Mutations in a minibinder against Mini-ribonuclease 3

The target was Mini-ribonuclease 3 from Ferroacidibacillus organovorans.

Target sequence: MMSEQEAFAVAPLALAYLGDAVWELAVRESLIAKGERQPNQLHQQALGYVKAVNQADRIRRMSERLTEREMSIFKRGRNAKSHSMPKSARMADYRHSTGLEALLGYLYLTGDQARMEELLRMLLAEPE

Starting binder sequence: SSSMSEDEVLRMLYKVADKIDDEDELFEELAKVLLKSGLSDKQVLNVLAKQIFGAFDGEDPEEVVAEFKGSDDLKFFMSLMKAVKKAR

Here is the predicted structure of the unmutated complex.
Amino acid sequence: MMSEQEAFAVAPLALAYLGDAVWELAVRESLIAKGERQPNQLHQQALGYVKAVNQADRIRRMSERLTEREMSIFKRGRNAKSHSMPKSARMADYRHSTGLEALLGYLYLTGDQARMEELLRMLLAEPE
Amino acid sequence: SSSMSEDEVLRMLYKVADKIDDEDELFEELAKVLLKSGLSDKQVLNVLAKQIFGAFDGEDPEEVVAEFKGSDDLKFFMSLMKAVKKAR
Repeated sequence: MMSEQEAFAVAPLALAYLGDAVWELAVRESLIAKGERQPNQLHQQALGYVKAVNQADRIRRMSERLTEREMSIFKRGRNAKSHSMPKSARMADYRHSTGLEALLGYLYLTGDQARMEELLRMLLAEPE
Repeated sequence: SSSMSEDEVLRMLYKVADKIDDEDELFEELAKVLLKSGLSDKQVLNVLAKQIFGAFDGEDPEEVVAEFKGSDDLKFFMSLMKAVKKAR
């Protein structure tokens, strides 16, 4: 595990690269825990979480729950220059998706499991 | 006629962005929505900072936009602002 200072110094797009895998794992685990067992249905349902618009909507709903450090990491990911941004997606959704992934990558590298689980619970909660 | 709210305009811009893959067509359709909206220059700035750069409510849109100096996205943003202002 990295110290907070070391993890904070990792480039935002590298954090997002790691956080993409963290998010995918959390989504798959959540779907299985909710009772879905059919691999094709797991894949189809996961698409509703892993697309940029869905990630962006979820982080926007709970952004006020982020600490100052977490918001800083998120903003570094949001503001990161990327050459691979899809033109067909809403630009803000891609940026917020990258911010969320950077935050998850950071928390994974520091090993803050309790905070990771707390954030994932809020992010994976369905709107009322 | 009366102007639309910033939230209504933002929703329309998101719908346009979801439908259109071509950047030139996207630019034209976004400009049309903004021009028809009745929003002031300041309101257009606020809406575009949210749509293009992901600004949150409570962030200064000019400060958020400044983070993207030198980017192609800022170039697109400035061109769009200029086109809307010129068409008025």

All structures and binding outcomes here were computed, not measured.

1. Y14E/E59A changed binder Tyr14, which lay against target Arg90, and binder Glu59, which formed salt bridges with target Lys75 and Arg78. The predicted effect on binding was strongly negative, so the starting design remained the parent sequence. The mutant could not be placed reliably on the target. Losing the aromatic contact, the charge pairing or both could have been responsible.

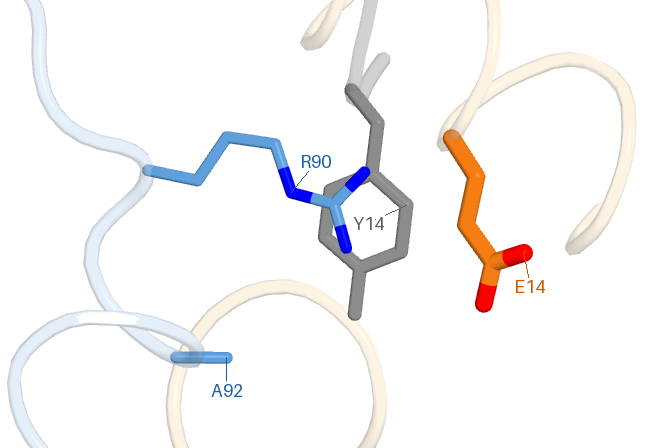
Y14E near target Arg90 and Ala92, with the old side chain gray, the new one orange and target residues blue. Dashes in these pictures mark polar contacts in a single prediction; the description keeps to bonds found in a majority of the models.

2. G54A added a methyl group to binder Gly54, a loop residue whose backbone hydrogen-bonded to target Arg78 and His96. For this mutant, predicted association was heavily disfavored relative to the parent sequence. No dependable binding arrangement emerged. The loop probably needed glycine's small size or backbone freedom to approach the target closely.

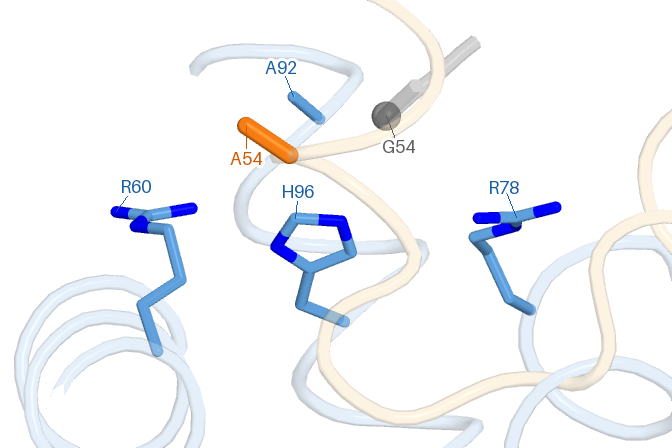
G54A laid onto the parent's pose, with target Arg60, Arg78, Ala92 and His96.

3. F53V replaced Phe53 in binder helix 3, which only grazed target Arg78 and Arg95. The mutant was predicted to bind far worse than the parent sequence. Val53 rested against target Arg95, so the contacts did not explain the drop. Valine, smaller and less suited to helices, may have disturbed the binder's structure beside Gly54.

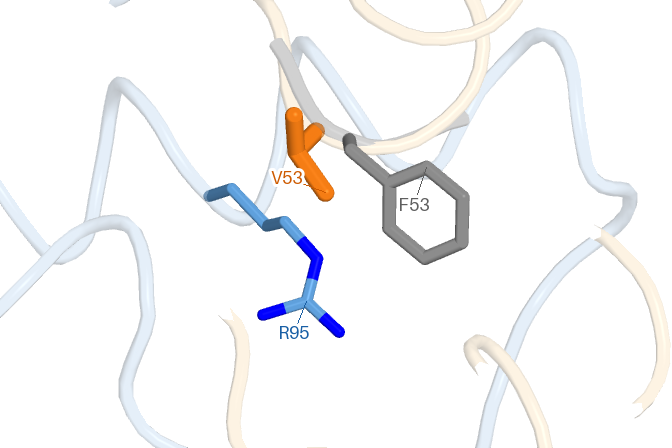
F53V beside target Arg95.

4. L26E/F68Y altered Leu26 in binder helix 2, which had no lasting target contact, and Phe68 in helix 4, which lay against target Asn79 and Arg95. The prediction flagged the pair as probably looser than the parent sequence. Glu26 hydrogen-bonded to the backbone of target Ala89. Tyr68 kept the ring's packing and added hydrogen bonds to target Asn79, Arg95 and the Arg78 backbone. The new bonds may not have repaid the cost of stripping water from polar groups, though neither mutation was isolated.

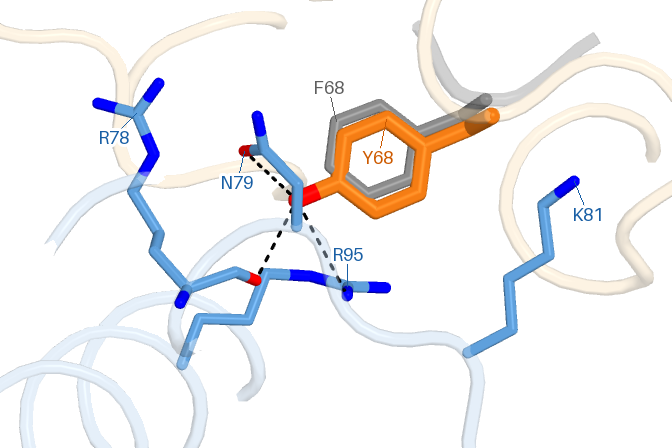
F68Y among target Arg78, Asn79, Lys81 and Arg95.

5. Q51E put a negative charge on Gln51 of binder helix 3, which shared a main-chain hydrogen bond with target Ala92. Introduced into the binder, it improved the predicted affinity, and the mutant became the parent sequence. Glu51 kept that bond, packed and formed a salt bridge with target Arg90, and hydrogen-bonded to the backbone of target Met91. The pose shifted, bringing binder Tyr14 and Ala17 against target Met85 and letting Tyr14 bond to the Met91 backbone too. A carboxylate of nearly glutamine's shape probably suited this basic target loop and helped organize the neighboring contacts.

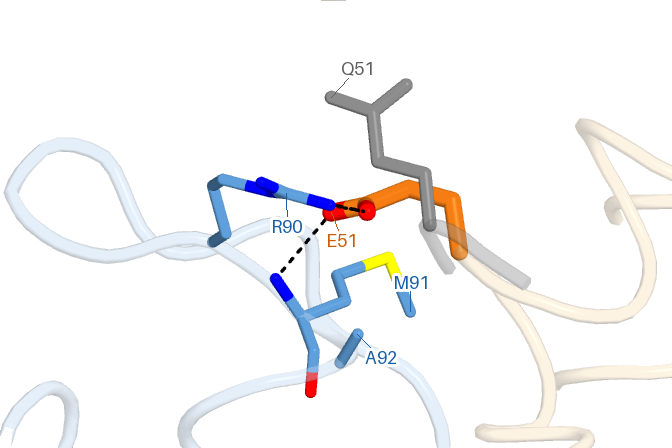
Q51E with target Arg90, Met91 and Ala92.

6. L45K replaced Leu45 of binder helix 3, which made no consistent contact with the target. Relative to the parent sequence, it weakened the modelled association. Lys45 made none either, so the cause was presumably indirect, perhaps poorer packing within the binder or added positive charge against a basic site.

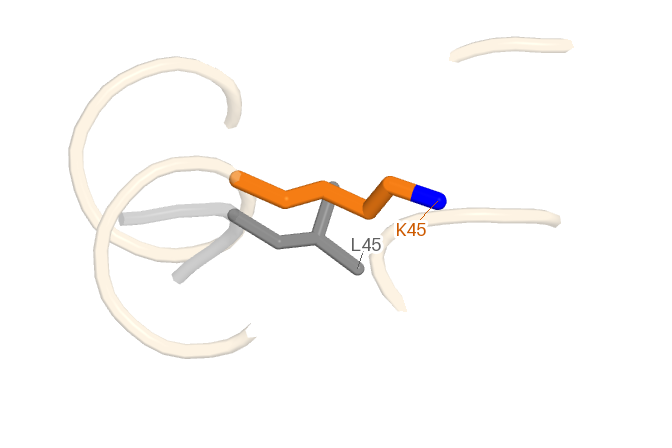
L45K, with no target residue near enough to draw.

7. F68V removed the binder ring that lay against target Asn79 and Arg95. The computed effect on binding was neutral, and the mutation was not kept. Val68 only brushed those residues. In a shifted pose, binder Asp21 met target Lys87 and binder Phe53 met target Arg95, while binder Tyr14 and Ala17 lost the contacts gained with Q51E. These changes may have balanced, leaving the ring dispensable.

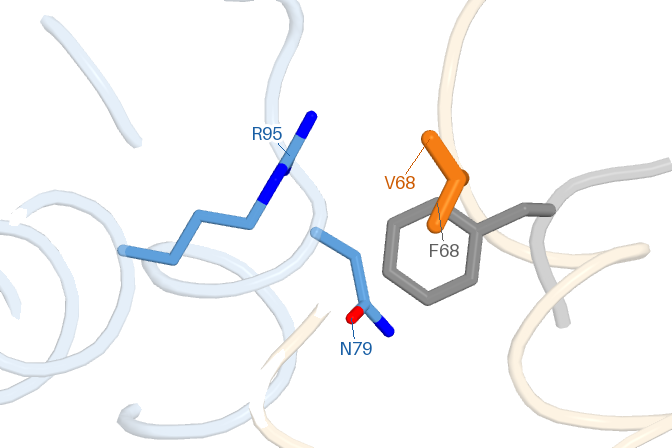
F68V next to target Asn79 and Arg95.

8. E51L put a hydrophobic side chain in place of binder Glu51, which engaged target Arg90 and the backbones of Met91 and Ala92. For the binder carrying it, association was predicted to be disfavored relative to the parent sequence. Leu51 retained only the main-chain bond to Ala92. The pose moved, and although binder Glu67 reached target Asn79, binder Tyr14 and Ala17 left target Met85, and Tyr14 lost its bond to Met91. This supported the idea that the carboxylate anchored these contacts.

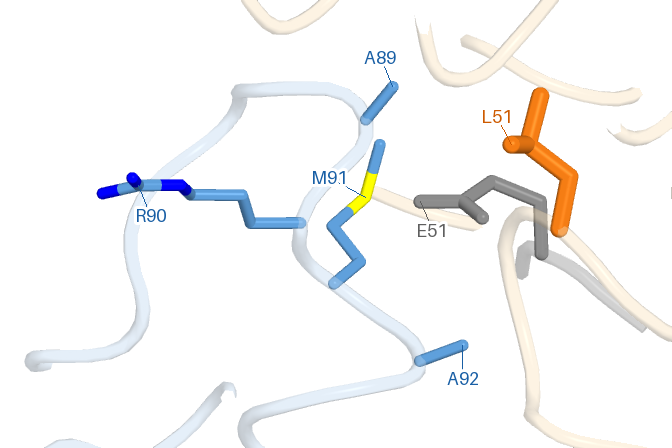
E51L with target Ala89, Arg90, Met91 and Ala92.

9. F56A/D73S shortened two binder residues. Phe56 had nestled among target Arg60, Ser63, Met71, Phe74 and His96, while Asp73 had paired with target Arg95 and both touched and hydrogen-bonded to target His83. The mutant was expected to bind far worse than the parent sequence. Its position on the target was uncertain. Loss of hydrophobic burial or of the salt bridge was a plausible cause, but their shares could not be separated.

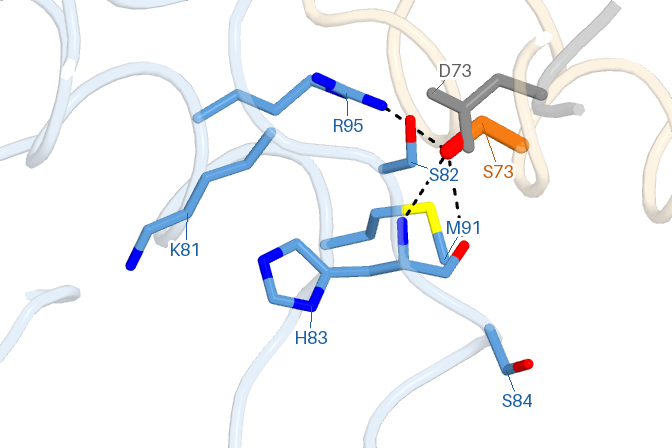
D73S with target Lys81, Ser82, His83, Ser84, Met91 and Arg95.

10. F56L/S71T changed binder Phe56, on the target patch around Met71 and Phe74, and binder Ser71, a loop residue without a regular target partner. The pair was flagged in the prediction as probably tighter than the parent sequence, and both mutations were carried forward. Leu56 still lay against target Met71, Phe74 and His96 but no longer reached Arg60 or Ser63, and Thr71 gained no partner. Leucine may have fitted the nonpolar center of the patch more neatly, though an indirect contribution from Thr71 could not be excluded.

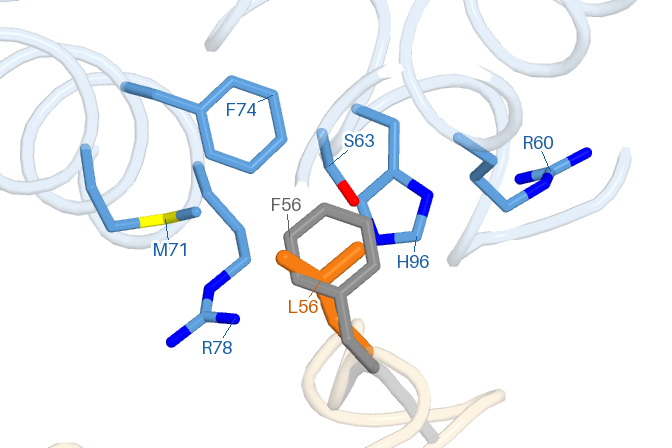
F56L among target Arg60, Ser63, Met71, Phe74, Arg78 and His96.

11. M4Y replaced Met4, near the binder's N-terminus and without sustained target contact. Once introduced, it left the predicted affinity severely compromised relative to the parent sequence. Tyr4 did not engage the target either, yet the pose shifted. Binder Ala17 moved from target Met85 to Ala89, and binder Tyr14 lost target Met85 and Met91. Nothing in the contacts at position 4 explained this.

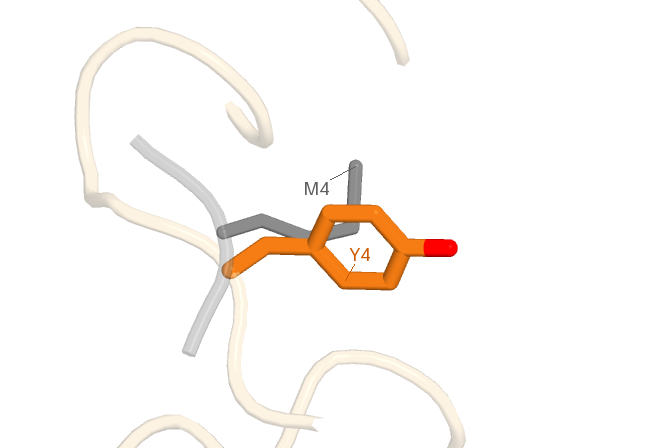
M4Y, with the old binder laid onto the new pose and no target residue close enough to show.

12. L10D/G54Q changed Leu10 in binder helix 1, which skimmed target Arg90, and binder Gly54, whose backbone bonded to target Arg78 and His96. Relative to the parent sequence, the pair greatly weakened the computed association. The binder sat differently, with Asp10 just reaching target Asn54 and Arg95. Gln54 lay against target Arg78 and Ser97 and hydrogen-bonded to them and to the His96 backbone. As with G54A, a side chain here may have obstructed the original fit, although aspartate could also have destabilized helix 1.

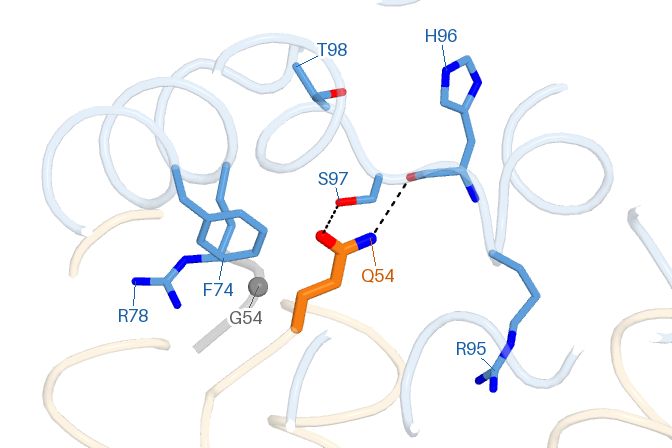
G54Q with target Phe74, Arg78, Arg95, His96, Ser97 and Thr98.

13. D21S removed the charge of binder Asp21, a loop residue salt-bridged to target Lys87. The predicted effect on binding was neutral, and the parent sequence stood. Ser21 had no stable partner, while binder Leu10 settled against target Arg90. The bridge was probably worth little, as is common for ion pairs exposed to water, or was offset by the new packing.

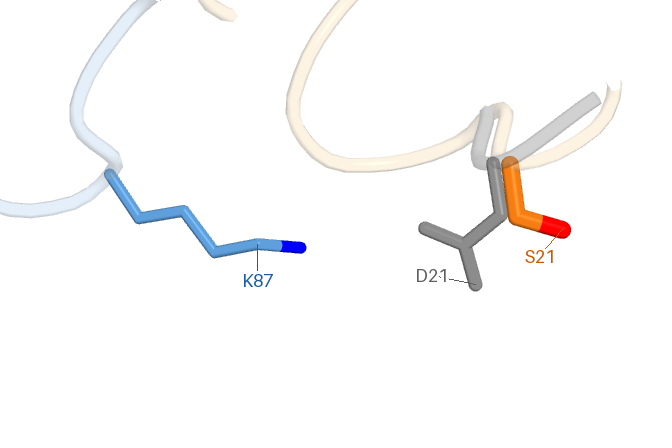
D21S near target Lys87.

14. A66G/L80I altered Ala66 in binder helix 4 and Leu80 in helix 5, neither in regular contact with the target. For this mutant, modelled association was on par with the parent sequence, which was retained. The new residues also stayed out of the interface, and the helices apparently tolerated them.

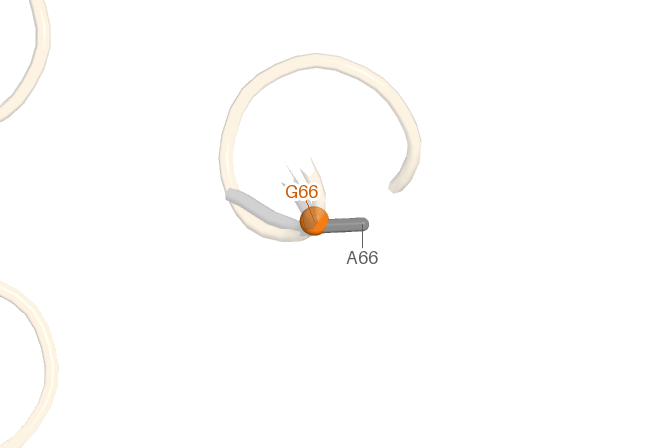
A66G, with no target residue within drawing range.

15. E67N/F76Y changed binder Glu67, which formed a salt bridge with target Arg78 and a hydrogen bond with target Asn79, and binder Phe76, which lay on target Met85. The mutant was predicted to bind worse than the parent sequence. Asn67 merely rested against Asn79, and Tyr76 grazed target Met91. As the pose shifted, binder Tyr14 lost its target contacts, binder Ala17 and Glu51 met target Ala89, and binder Asp18 paired with target Arg90. Either the lost charge at 67 or the added hydroxyl at 76 could have contributed.

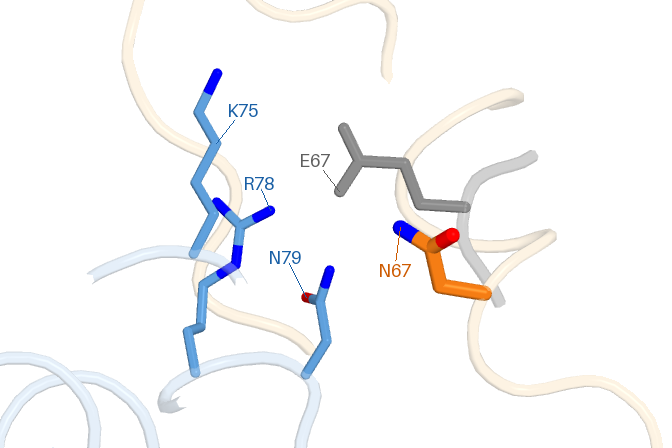
E67N in the E67N/F76Y mutant, with target Lys75, Arg78 and Asn79.

16. E67N alone put a shorter, neutral amide in place of the binder glutamate that reached target Arg78 and Asn79. The calculation flagged it as probably looser than the parent sequence. Asn67 touched Asn79 without the salt bridge or hydrogen bond. Binder Tyr14 and Ala17 also left target Met85, and Tyr14 lost its bond to target Met91. E67N thus sufficed for a predicted loss, probably because pairing with Arg78 required glutamate's charge and reach.

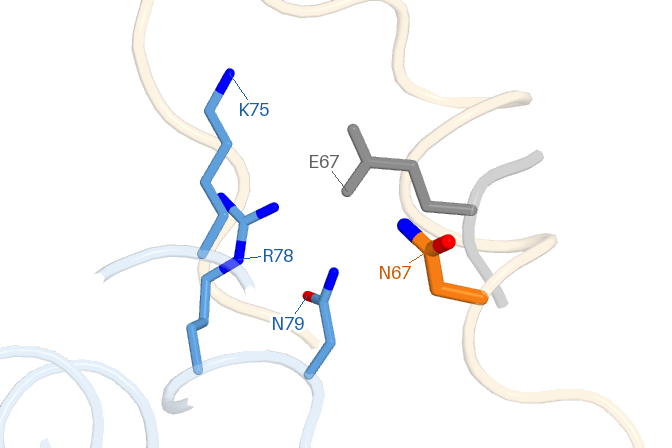
E67N alone, with target Lys75, Arg78 and Asn79.

17. E62D/E67N shortened binder Glu62, which had no persistent target contact, and again replaced Glu67, the partner of target Arg78 and Asn79. Introduced together, the mutations gave a predicted affinity below that of the parent sequence. Asp62 stayed out of the interface, and Asn67 again only touched Asn79. Binder Glu51 lost its salt bridge to target Arg90, and binder Leu56 left target His96. The loss of Glu67 was the likeliest cause, and E62D offered no evident rescue.

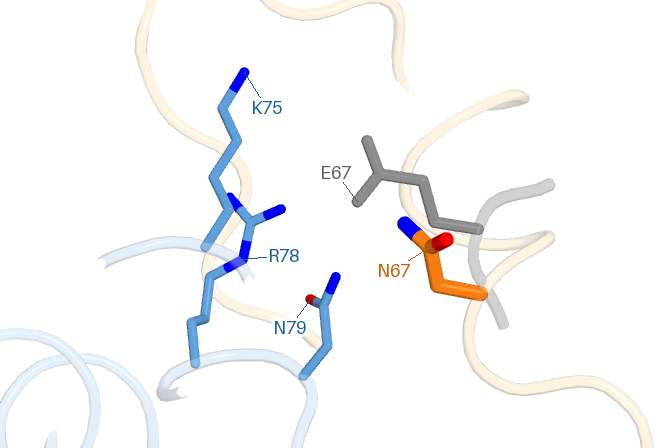
E67N in the E62D/E67N mutant, with target Lys75, Arg78 and Asn79.

18. F68Y/D72K added a hydroxyl to binder Phe68, which lay against target Asn79 and Arg95, and reversed the charge of binder Asp72, which brushed target Ser82. Relative to the parent sequence, the pair sharply weakened the predicted association. Tyr68 kept the packing and hydrogen-bonded to Asn79, while Lys72 met target Ser84. Binder Tyr14 and Ala17 lost target Met85, and Tyr14 its bond to target Met91. Lysine may have been repelled by the basic target loop, but Tyr68 had also appeared in the unfavorable mutant 4, so neither could be singled out.

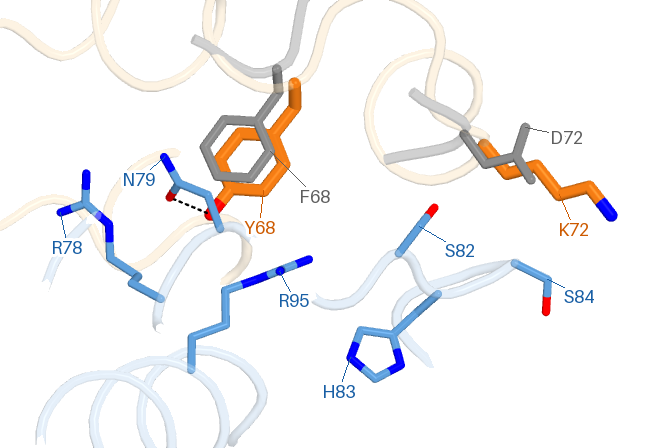
F68Y/D72K with target Arg78, Asn79, Ser82, His83, Ser84 and Arg95.

19. Y14E replaced binder Tyr14, which lay across target Met85 and Arg90 and hydrogen-bonded to the Met91 backbone. The computed effect on binding was negative relative to the parent sequence. Glu14 found no lasting partner. In the shifted pose, binder Ala17 left Met85, binder Glu51 lost its packing with Arg90 and its bond to Met91, and binder Thr71 met target Lys81. Negative charge apparently could not substitute for the ring. The larger drop in mutant 1 suggested that binder Glu59 mattered too, although the parent sequences differed.

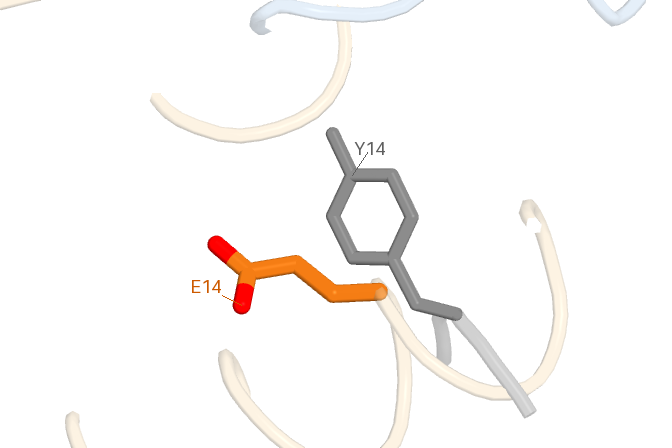
Y14E, with the old binder laid onto the new pose and no target residue near enough to draw.

The best design carried Q51E/F56L/S71T. It was predicted to bind far better than the starting design, and its interface was modelled with confidence.

Final binder sequence: SSSMSEDEVLRMLYKVADKIDDEDELFEELAKVLLKSGLSDKQVLNVLAKEIFGALDGEDPEEVVAEFKGTDDLKFFMSLMKAVKKAR

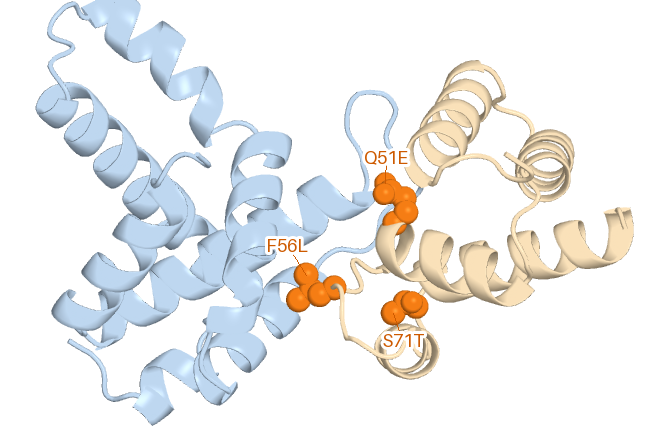
The final complex, with the target pale blue, the binder pale orange and the Q51E/F56L/S71T side chains as orange spheres.

The predictions favored well-placed acidic side chains against this basic site. Binder Glu51, paired with target Arg90, outperformed glutamine and leucine, and binder Glu67, paired with target Arg78, outperformed asparagine. Binder Glu59, facing target Lys75 and Arg78, and binder Asp73, facing target Arg95, probably helped as well, though they were changed only in double mutants. The bridge from binder Asp21 to target Lys87 was dispensable.

Shape mattered alongside charge. On the binder, the predictions favored tyrosine at 14 against target Met85 and Arg90, glycine at 54 for backbone bonds to target Arg78 and His96, and phenylalanine over valine at 53. Leucine at 56, introduced together with Thr71, suited the patch of target Met71, Phe74 and His96. Binder position 68 accepted either phenylalanine or valine.

The predictions argued against adding a side chain at binder position 54, trading the ring at 14 for a charge, or neutralizing 51 or 67. Extra hydrogen bonds did not guarantee a gain, since both mutants containing Tyr68 fell behind. Nor was a position outside the interface necessarily safe to change, as M4Y and L45K both lowered predicted binding.